# Fitting a minibinder to an actinomycete transcriptional regulator

A site that mixes greasy and charged groups asks two things of a binder: it must cover the nonpolar surface, and it must leave the nearby charges with either water or a partner. The site considered here, on a transcriptional regulator from Actinomycetes, posed that problem with a helix bearing leucine and valine, neighbouring glycine-containing loops and several acidic side chains. All structures were computer models, and effects on binding were predicted by evaluating the modelled interfaces, not measured.

Target sequence, possibly a single domain of the protein: MLSTLALAALARPLRLNEDDCDLLFRLAGNEPPGADRIAMVVRASVLRLVLDRMVDLPALVLSAKSDVLAWNPMAAALLGDFSRWPPARRNIVWQAFLGNGPNRVVLAPEDIDTITATWVASLHAARARYPADPGLQRLITELRTGSPRFERLWAERRAGHLRNTRKIIDHPDLGCLILDCDTLLVPDSDQTVVVYSAAPGTSEAGALELLRVTGTEQFTDLRP

Starting binder, 93 residues: GIRELFREVMRLLARLFAELQRRRGRFRPRWRGDGDDIDVEYDDDVDEDDVEDIVEALRLARRIRRAKRRGELDEDELEDYRRRLEAILRRRA

Folding the sequences together gives this model.
């Protein structure tokens, strides 16, 4: 029966990577260090693979509290370059309720209540799983004090689930794009992959291809 | 204005790419540096007229993107690009 401190003290001399450390702690009957905190780095190798290999579709990884942790060039071309925001502001919910910069994702008036209720419900779920996470506590406090609309939805605790939904993107170069948006939950990490797509042969699919061949170079136009 | 014309040209490009995606065979374009040079690999069953149209579309897209990034968009050039893209789309209809 090894304590958490004893297990952590073994991980460094044995040169264990993070996955090996997690396995060691689970085999010893302990939770890995930081299991009560929201992961702020991409944890699963499959999420990294999806981002690195899915070059044709916009894709991003969200934390359990909806921080944008990683994105591929297509996501940047479609949604904007997330690296222009400080990491503390790379949060989809924060930007939707409190952001004052451009937001390409447009909520149709008939969908606003359902979509925002779904985002608020995801933060309730995150709080239930990670009640002591300081970043989550700060995010919720900022949203509740800064947005009367968020506070109302938070207090209502409505479940509004839109899964595999269509999203409206107001693209500065291409105008209005209506895309399919699919969310994949990866077990063990509480992180999600969000993927945008369009049916082959549609004007939206053509728009995504145009972004692929031109838009991704905007972030690396000094590439050797 | 020029912003509306730019968006119209980009939508025509998107329509052309969508049309070409529906054709037989596959195109594998590659830029040969930062200019207009482009190599297109394609399957044996691809129509050579489709190759010419995809090459034209890719070259126009890169020119427009570069001009926009540099703040050098020109209304007369965009009108020319719009007419060329419309002509391609009409031939393919």
């Amino acid at each position: 029966m090894l304590s958490t401190l004893a297990l952590a003290a073994l991980a460094r001399p044995l040169r264990l990577n993070e996955d090996d450390c997690d396995l060691l702690f689970r085999l010893a009957g302990n939770e890995p260090p930081g299991a009560d905190r929201i992961a702020m780095v991409v944890r699963a190798s499959v999420l990294r693979l999806v981002l690195d290999r899915m070059v044709d579709l916009p894709a991003l990884v969200l934390s359990a509290k909806s921080d944008v942790l990683a994105w591929n060039p297509m996501a940047a071309a479609l949604l904007g370059d997330f690296s222009r925001w400080p990491p503390a502001r790379r949060n989809i919910v924060w930007q939707a309720f409190l952001g004052n910069g451009p937001n390409r994702v447009v909520l149709a008036p008939e969908d606003i209540d359902t979509i925002t209720a779904t985002w608020v419900a995801s933060l309730h779920a995150a709080r239930a799983r990670y009640p002591a996470d300081p970043g989550l506590q700060r995010l919720i406090t900022e949203l509740r004090t800064g947005s009367p609309r968020f506070e109302r939805l938070w207090a209502e605790r409505r479940a509004g689930h839109l899964r595999n939904t269509r999203k409206i993107i107001d693209h500065p170069d291409l105008g209005c794009l209506i895309l399919d948006c699919d969310t994949l939950l990866v077990p063990d990490s509480d992180q999600t992959v969000v993927v945008y797509s369009a049916a082959p042969g549609t004007s939206e699919a053509g728009a995504l291809e145009l972004l692929r061949v031109t838009g991704t170079e905007q972030f690396t136009d000094l590439r050797p | 204005g020029i912003r509306e014309l730019f968006r119209e040209v980009m939508r025509l490009l998107a329509r052309l790419f969508a049309e070409l995606q529906r054709r037989r065979g596959r195109f594998r374009p590659r830029w040969r540096g930062d200019g207009d040079d482009i190599d297109v690999e394609y399957d044996d069953d691809v129509d050579e007229d489709d190759v010419e149209d995809i090459v034209e579309a890719l070259r126009l897209a890169r020119r427009i993107r570069r001009a926009k990034r540099r703040g050098e968009l020109d209304e007369d050039e965009l009108e020319d690009y719009r007419r060329r893209l419309e002509a391609i789309l009409r031939r393919r209809a």

In the starting model, the binder's first helix ran from the target's Pro172, Asp173 and Leu174, across the target helix at Gly206 to Leu210, to the loop at Gly201. The binder's second helix met the target's Val213 and Thr214 and formed salt bridges with its Asp173 and Glu217. Every replacement below was made in the binder, and each variant was built on the running best and compared with it.

## 1. Phe17Met

Replacing Phe17, in the first helix, with methionine made no appreciable difference in silico. Both side chains lay against the target's Gly206, Glu209 and Leu210. A flexible nonpolar chain could apparently cover this patch about as well as an aromatic ring. The starting design remained the running best.

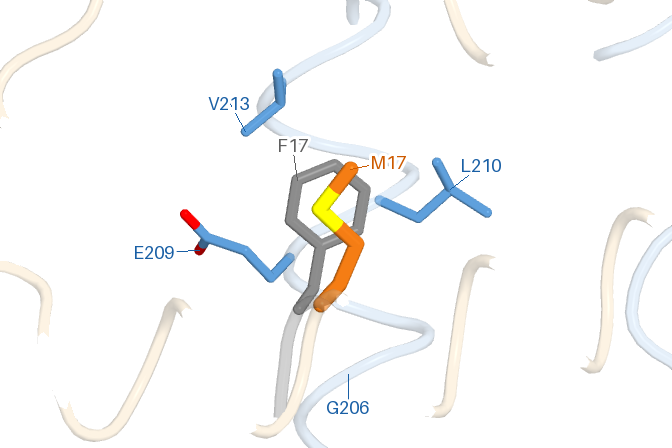
Phe17Met beside the target's Gly206, Glu209, Leu210 and Val213, with the old side chain in gray, the new one in orange and target residues in blue. Only one of the repeated predictions is pictured each time, with dashes for its possible hydrogen bonds; a bond that most other predictions lack is treated as absent in the text.

## 2. Ala14Asn

Ala14Asn, also in the first helix, underperformed in silico and was dropped. Alanine had rested its methyl group against the target's Ala207, whereas the asparagine variant could not be placed reliably on the target. Two facing alanines leave little space, so a larger, polar amide was plausibly hard to accommodate.

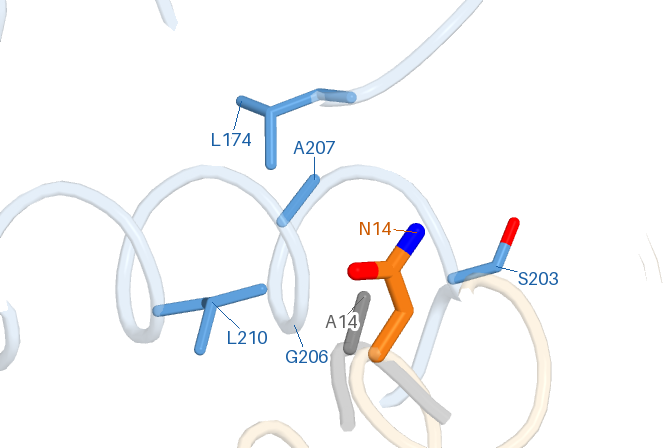
Ala14Asn with the target's Leu174, Ser203, Gly206, Ala207 and Leu210.

## 3. Ala18Tyr

With tyrosine in place of Ala18, one helical turn further on, the binder underperformed in silico. Alanine had touched the target's Gly201, but the variant yielded no trustworthy binding arrangement and was discarded. Because glycine has no side chain, the helix approached the target's backbone directly here, probably leaving too little room for a ring.

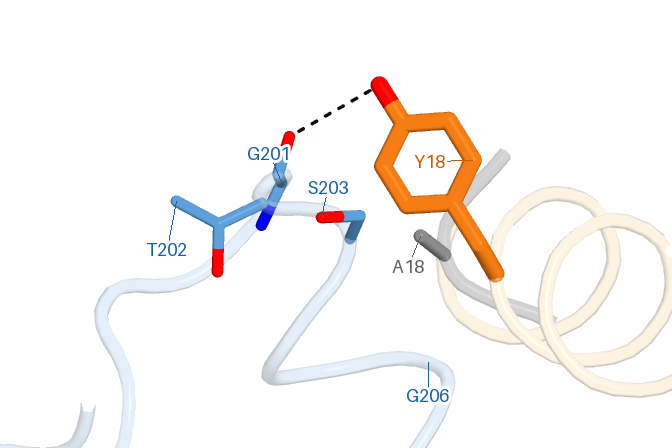
Ala18Tyr near the target's Gly201, Thr202, Ser203 and Gly206.

## 4. Leu13Phe

The Leu13Phe variant underperformed the running best in silico and was not kept. Leu13, in the first helix, had only grazed the target's Leu210. With phenylalanine the modelled placement became uncertain, so no particular contact could be blamed. A light contact did not necessarily signal room for a bigger residue.

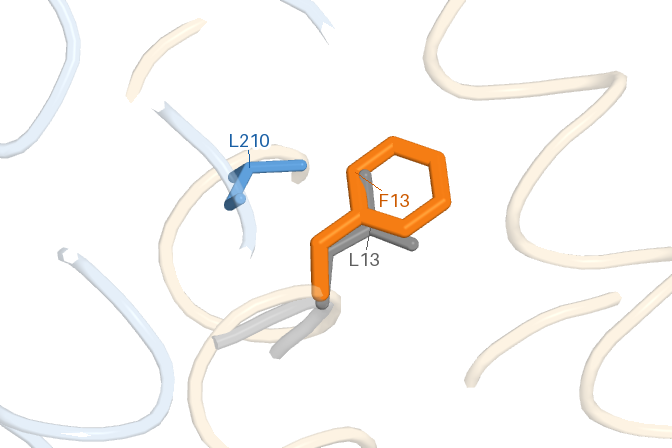
Leu13Phe next to the target's Leu210.

## 5. Ala18Gly

Ala18Gly outperformed the starting design in silico and became the running best. Where alanine had pressed against the target's Gly201, glycine lightly brushed Gly201, Thr202 and Gly206. Elsewhere, the binder's Pro29 gained contact with the target's Val213.

Glycine usually costs a helix some stability, but losing the methyl group may have let this one settle more comfortably against the target. That reading also fitted the result with tyrosine.

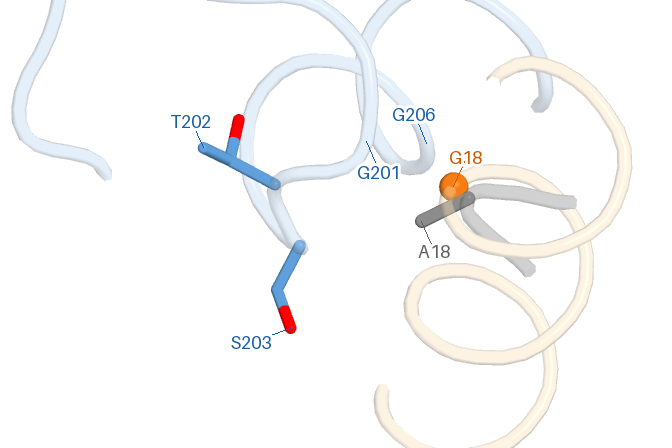
Ala18Gly with the target's Gly201, Thr202, Ser203 and Gly206.

## 6. Ala61Leu

In the second helix, Ala61Leu performed on a par with the running best in silico and was not adopted. Alanine had skimmed the target's Leu210 and Thr214, while leucine sat firmly against Thr214. The binder's Arg28 gained a salt bridge to the target's Asp56, and its Pro29 and Trp31 gained hydrogen bonds to the target's Arg212 and Val213, respectively. However, the binder's Leu58 lost its hold on Val213. The gains and the loss may have offset each other.

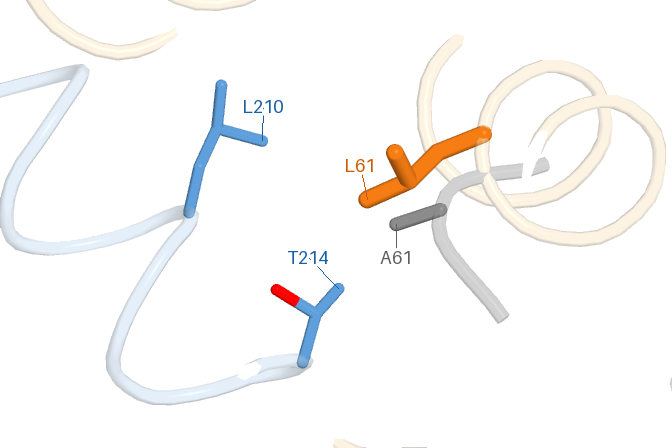
Ala61Leu alongside the target's Leu210 and Thr214.

## 7. Ile64Leu/Asp80Glu

Together, Ile64Leu in the second helix and Asp80Glu in the third outperformed the running best in silico, and both were carried forward. Neither position touched the target consistently, before or after, so the contacts offered no explanation. Leucine and glutamate generally suit helices better than isoleucine and aspartate, which suggests an effect on the binder's own fold. Neither replacement could be credited individually.

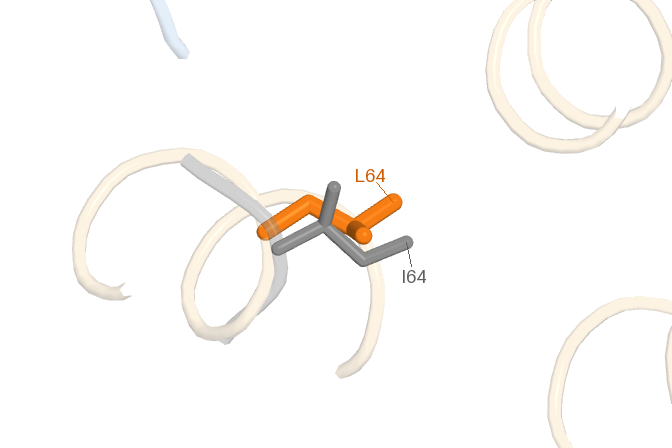
Ile64Leu, with no target residue close enough to be drawn.

## 8. Leu13Phe

Tried on the updated running best, Leu13Phe underperformed by a wide margin in silico and was set aside. In this background leucine lay properly against the target's Leu210, and phenylalanine did too, so lost contact was not the explanation. Taken with variant 4, the result suggested that a broad, rigid ring fitted this space less well than leucine.

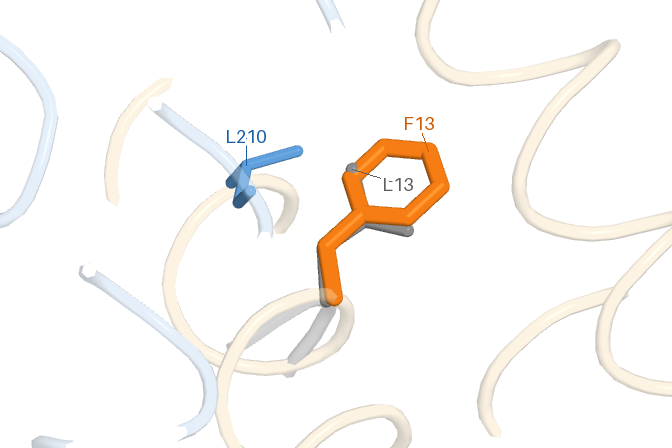
Leu13Phe and the target's Leu210.

## 9. Gly18Arg/Trp31Phe

Combining Gly18Arg with Trp31Phe, in the first strand, gave a variant that greatly underperformed in silico. Arginine leaned on the target's Gly201 and Thr202, which glycine had only brushed, and phenylalanine reached the target's Val213, where tryptophan had made no lasting contact. The binder shifted on the target, and its Arg65 exchanged a hydrogen bond to the Thr214 backbone for a salt bridge with Asp173.

Crowding at position 18 would fit the earlier variants, although the two replacements could not be separated. Neither was retained.

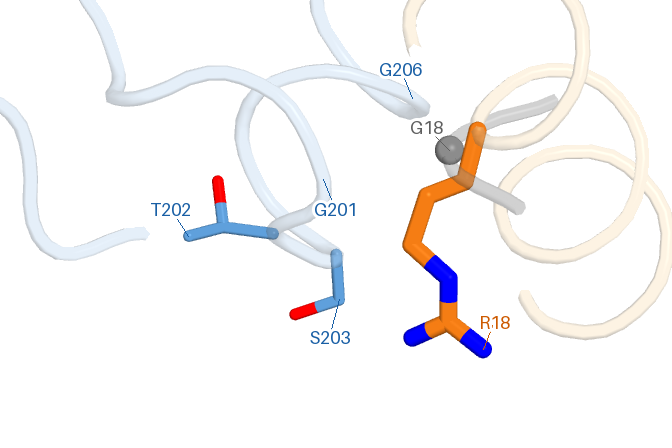
Gly18Arg by the target's Gly201, Thr202, Ser203 and Gly206.

## 10. Trp31Asn/Arg65Ser

Trp31Asn/Arg65Ser roughly matched the running best in silico and did not replace it. Position 31 had no persistent target contact with either residue. In the second helix, Ser65 touched the target's Thr214 and hydrogen-bonded to its backbone, as arginine had. A small hydroxyl group seemed able to fill that role, at least in this combination.

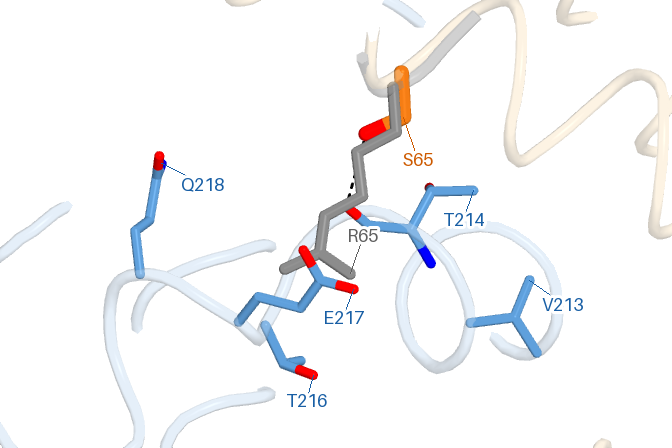
Arg65Ser with the target's Val213, Thr214, Thr216, Glu217 and Gln218.

## 11. Gly33Val

The loop replacement Gly33Val left performance essentially unchanged in silico and was not kept. Neither glycine nor valine engaged the target consistently. The salt bridge between the binder's Arg28 and the target's Asp56 appeared again without a net benefit, perhaps because exposed charge pairs must compete with water.

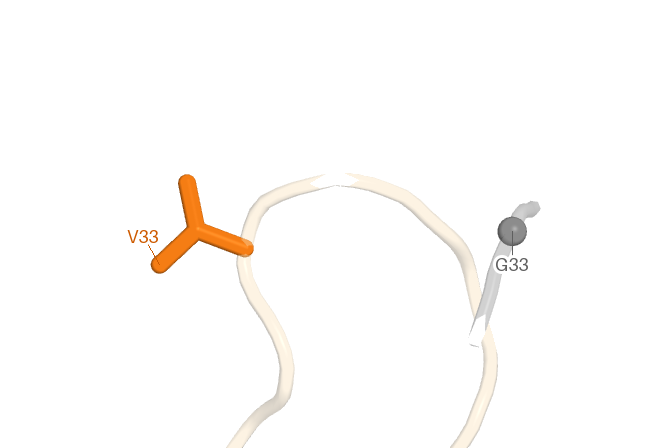
Gly33Val, with the old binder laid onto the new pose and no target residue near enough to show.

## 12. Met10Ile

Met10Ile, in the first helix, underperformed severely in silico and was discarded. Methionine had spanned the target's Asp173, Leu174 and Leu210, and isoleucine kept the leucines but no longer reached Asp173. Although both residues are hydrophobic, isoleucine is shorter and branches next to the backbone. It probably could not follow this surface as methionine's flexible chain did.

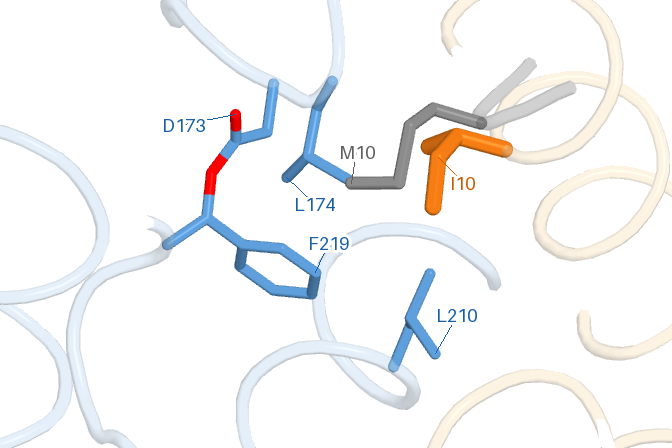
Met10Ile among the target's Asp173, Leu174, Leu210 and Phe219.

## 13. Phe27Leu

In silico, Phe27Leu in the first strand neither outperformed nor underperformed the running best, which stayed in place. The backbone of Phe27 had hydrogen-bonded to the target's Arg212, whereas leucine made no regular contact. Neither that bond nor the ring appeared essential.

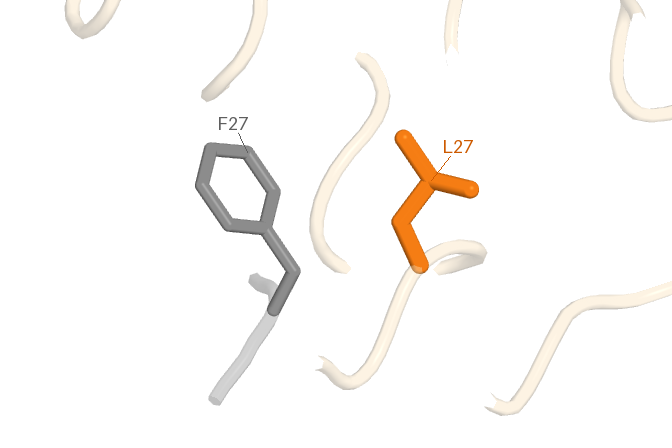
Phe27Leu, with the old binder superimposed on the new pose and no target residue within drawing range.

## 14. Arg28His/Leu58Met

The pair Arg28His/Leu58Met came out about level with the running best in silico and was not carried forward. In the first strand, histidine lost arginine's faint contact with the target's Arg212. In the second helix, methionine covered the target's Val213 as leucine had, consistent with either nonpolar chain serving there. The binder's Pro29 and Trp31 again formed hydrogen bonds to Arg212 and Val213, with no overall gain.

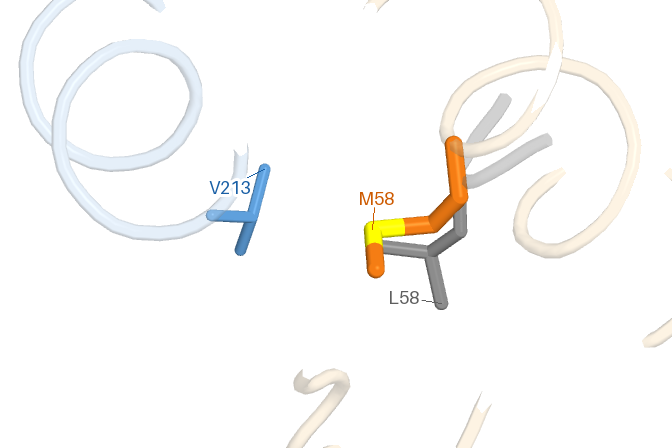
Leu58Met against the target's Val213.

## 15. Met10Ile/Arg65Ala

When Met10Ile was combined with Arg65Ala, the variant underperformed in silico and was dropped. Isoleucine again held the target's Leu174 and Leu210 but missed Asp173. Alanine still touched the target's Thr214, but its methyl group could not supply the hydrogen bond to that residue's backbone. Since Met10Ile alone had been very costly, the deficit was no evidence that Arg65Ala did harm.

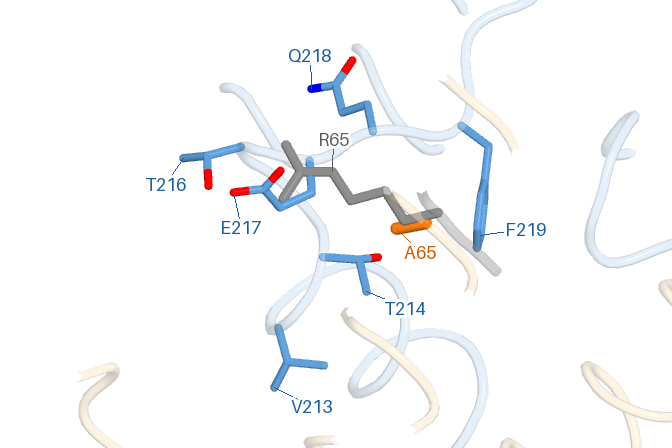
Arg65Ala near the target's Val213, Thr214, Glu217 and Phe219.

## 16. Phe6Ile

Changing Phe6, early in the first helix, to isoleucine produced a binder that underperformed in silico, so phenylalanine stayed. The ring had lain against the target's Asp173, and isoleucine made no sustained contact. As at position 10, a shorter, branched residue seemed to lack the necessary reach.

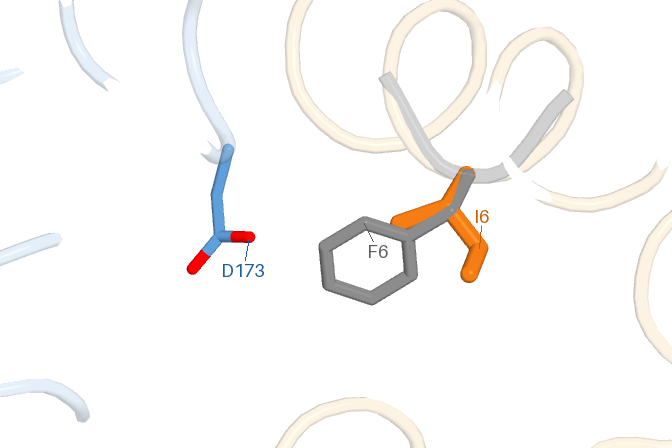
Phe6Ile beside the target's Asp173.

## 17. Ile38Val

Ile38Val, in the second strand, was about neutral in silico and was not adopted. Neither residue had a stable contact with the target. Both are β-branched and well suited to strands, so the loss of one carbon probably disturbed little.

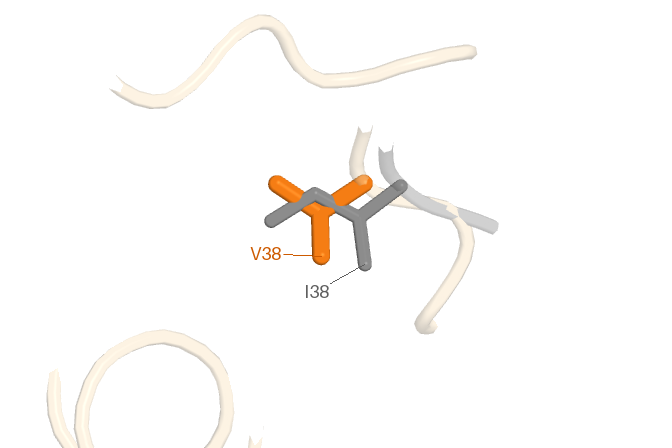
Ile38Val, with no target residue close enough to appear.

## 18. Phe17Met

Phe17Met, made on the current running best, outperformed it in silico and was kept. Methionine again covered the same target residues as phenylalanine: Gly206, Glu209 and Leu210. Elsewhere, the binder's Pro29 gained a backbone hydrogen bond to the target's Arg212, and its Trp31 settled against Val213 and bonded to that residue's backbone. The binder's Met10 lost contact with Leu210, and its Arg65 lost its packing and backbone hydrogen bond at Thr214.

This replacement had been neutral in variant 1, before Ala18Gly and Ile64Leu/Asp80Glu were present. Methionine's flexibility may have helped only in that altered setting. The new hydrogen bonds were unlikely to be the whole explanation, since they had also appeared in neutral variants.

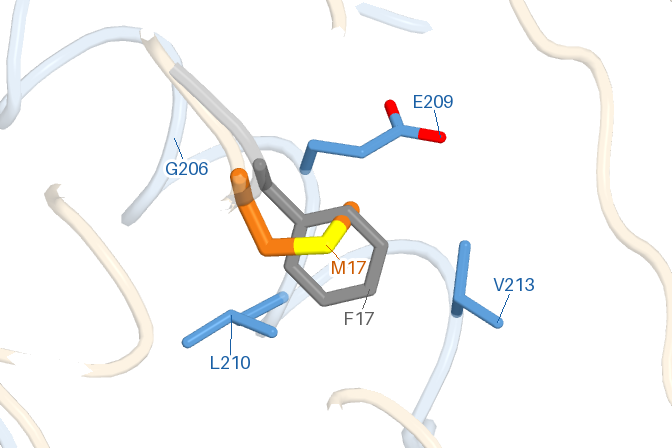
Phe17Met with the target's Gly206, Glu209, Leu210 and Val213.

## The final design

Variant 18 was the overall best, carrying Phe17Met/Ala18Gly/Ile64Leu/Asp80Glu. It far outperformed the starting design in silico, and its interface was predicted with confidence.

Final binder: GIRELFREVMRLLARLMGELQRRRGRFRPRWRGDGDDIDVEYDDDVDEDDVEDIVEALRLARRLRRAKRRGELDEDELEEYRRRLEAILRRRA

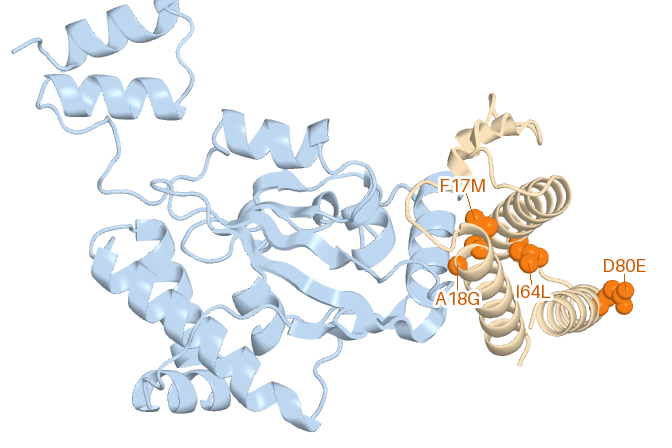
The whole final complex, with the target in pale blue, the binder in pale orange and the side chains that differ from the start as orange spheres.

## What this target wants from a binder

The predictions favored a first helix whose side chains matched the available space. That meant a far-reaching Phe6 against the target's Asp173, a flexible Met10 on its Leu174, a small Ala14 facing its Ala207, and Met17 across its Gly206, Glu209 and Leu210. Glycine was the preferred residue tried at binder position 18, beside the target's Gly201 loop, and leucine was preferred to phenylalanine at position 13.

Around this core, the final model covered the target's Val213 with the binder's Pro29, Trp31 and Leu58, and met Thr214 with Arg62 and Arg65. The binder's Arg7 and Lys68 hydrogen-bonded to the target's Pro172 backbone, while Arg65 and Lys68 paired with its Asp173. Positions 31, 58 and 65 tolerated alternatives in paired replacements, and Arg7, Pro29, Arg62 and Lys68 were never varied. Away from the interface, the predictions favored Leu64 and Glu80 as a pair.

The changes to avoid, according to the models, were isoleucine at binder positions 6 and 10, asparagine at 14, and added bulk at 13 or 18. Fit along the first helix appeared to matter more to predicted binding than extra salt bridges or hydrogen bonds at the edges.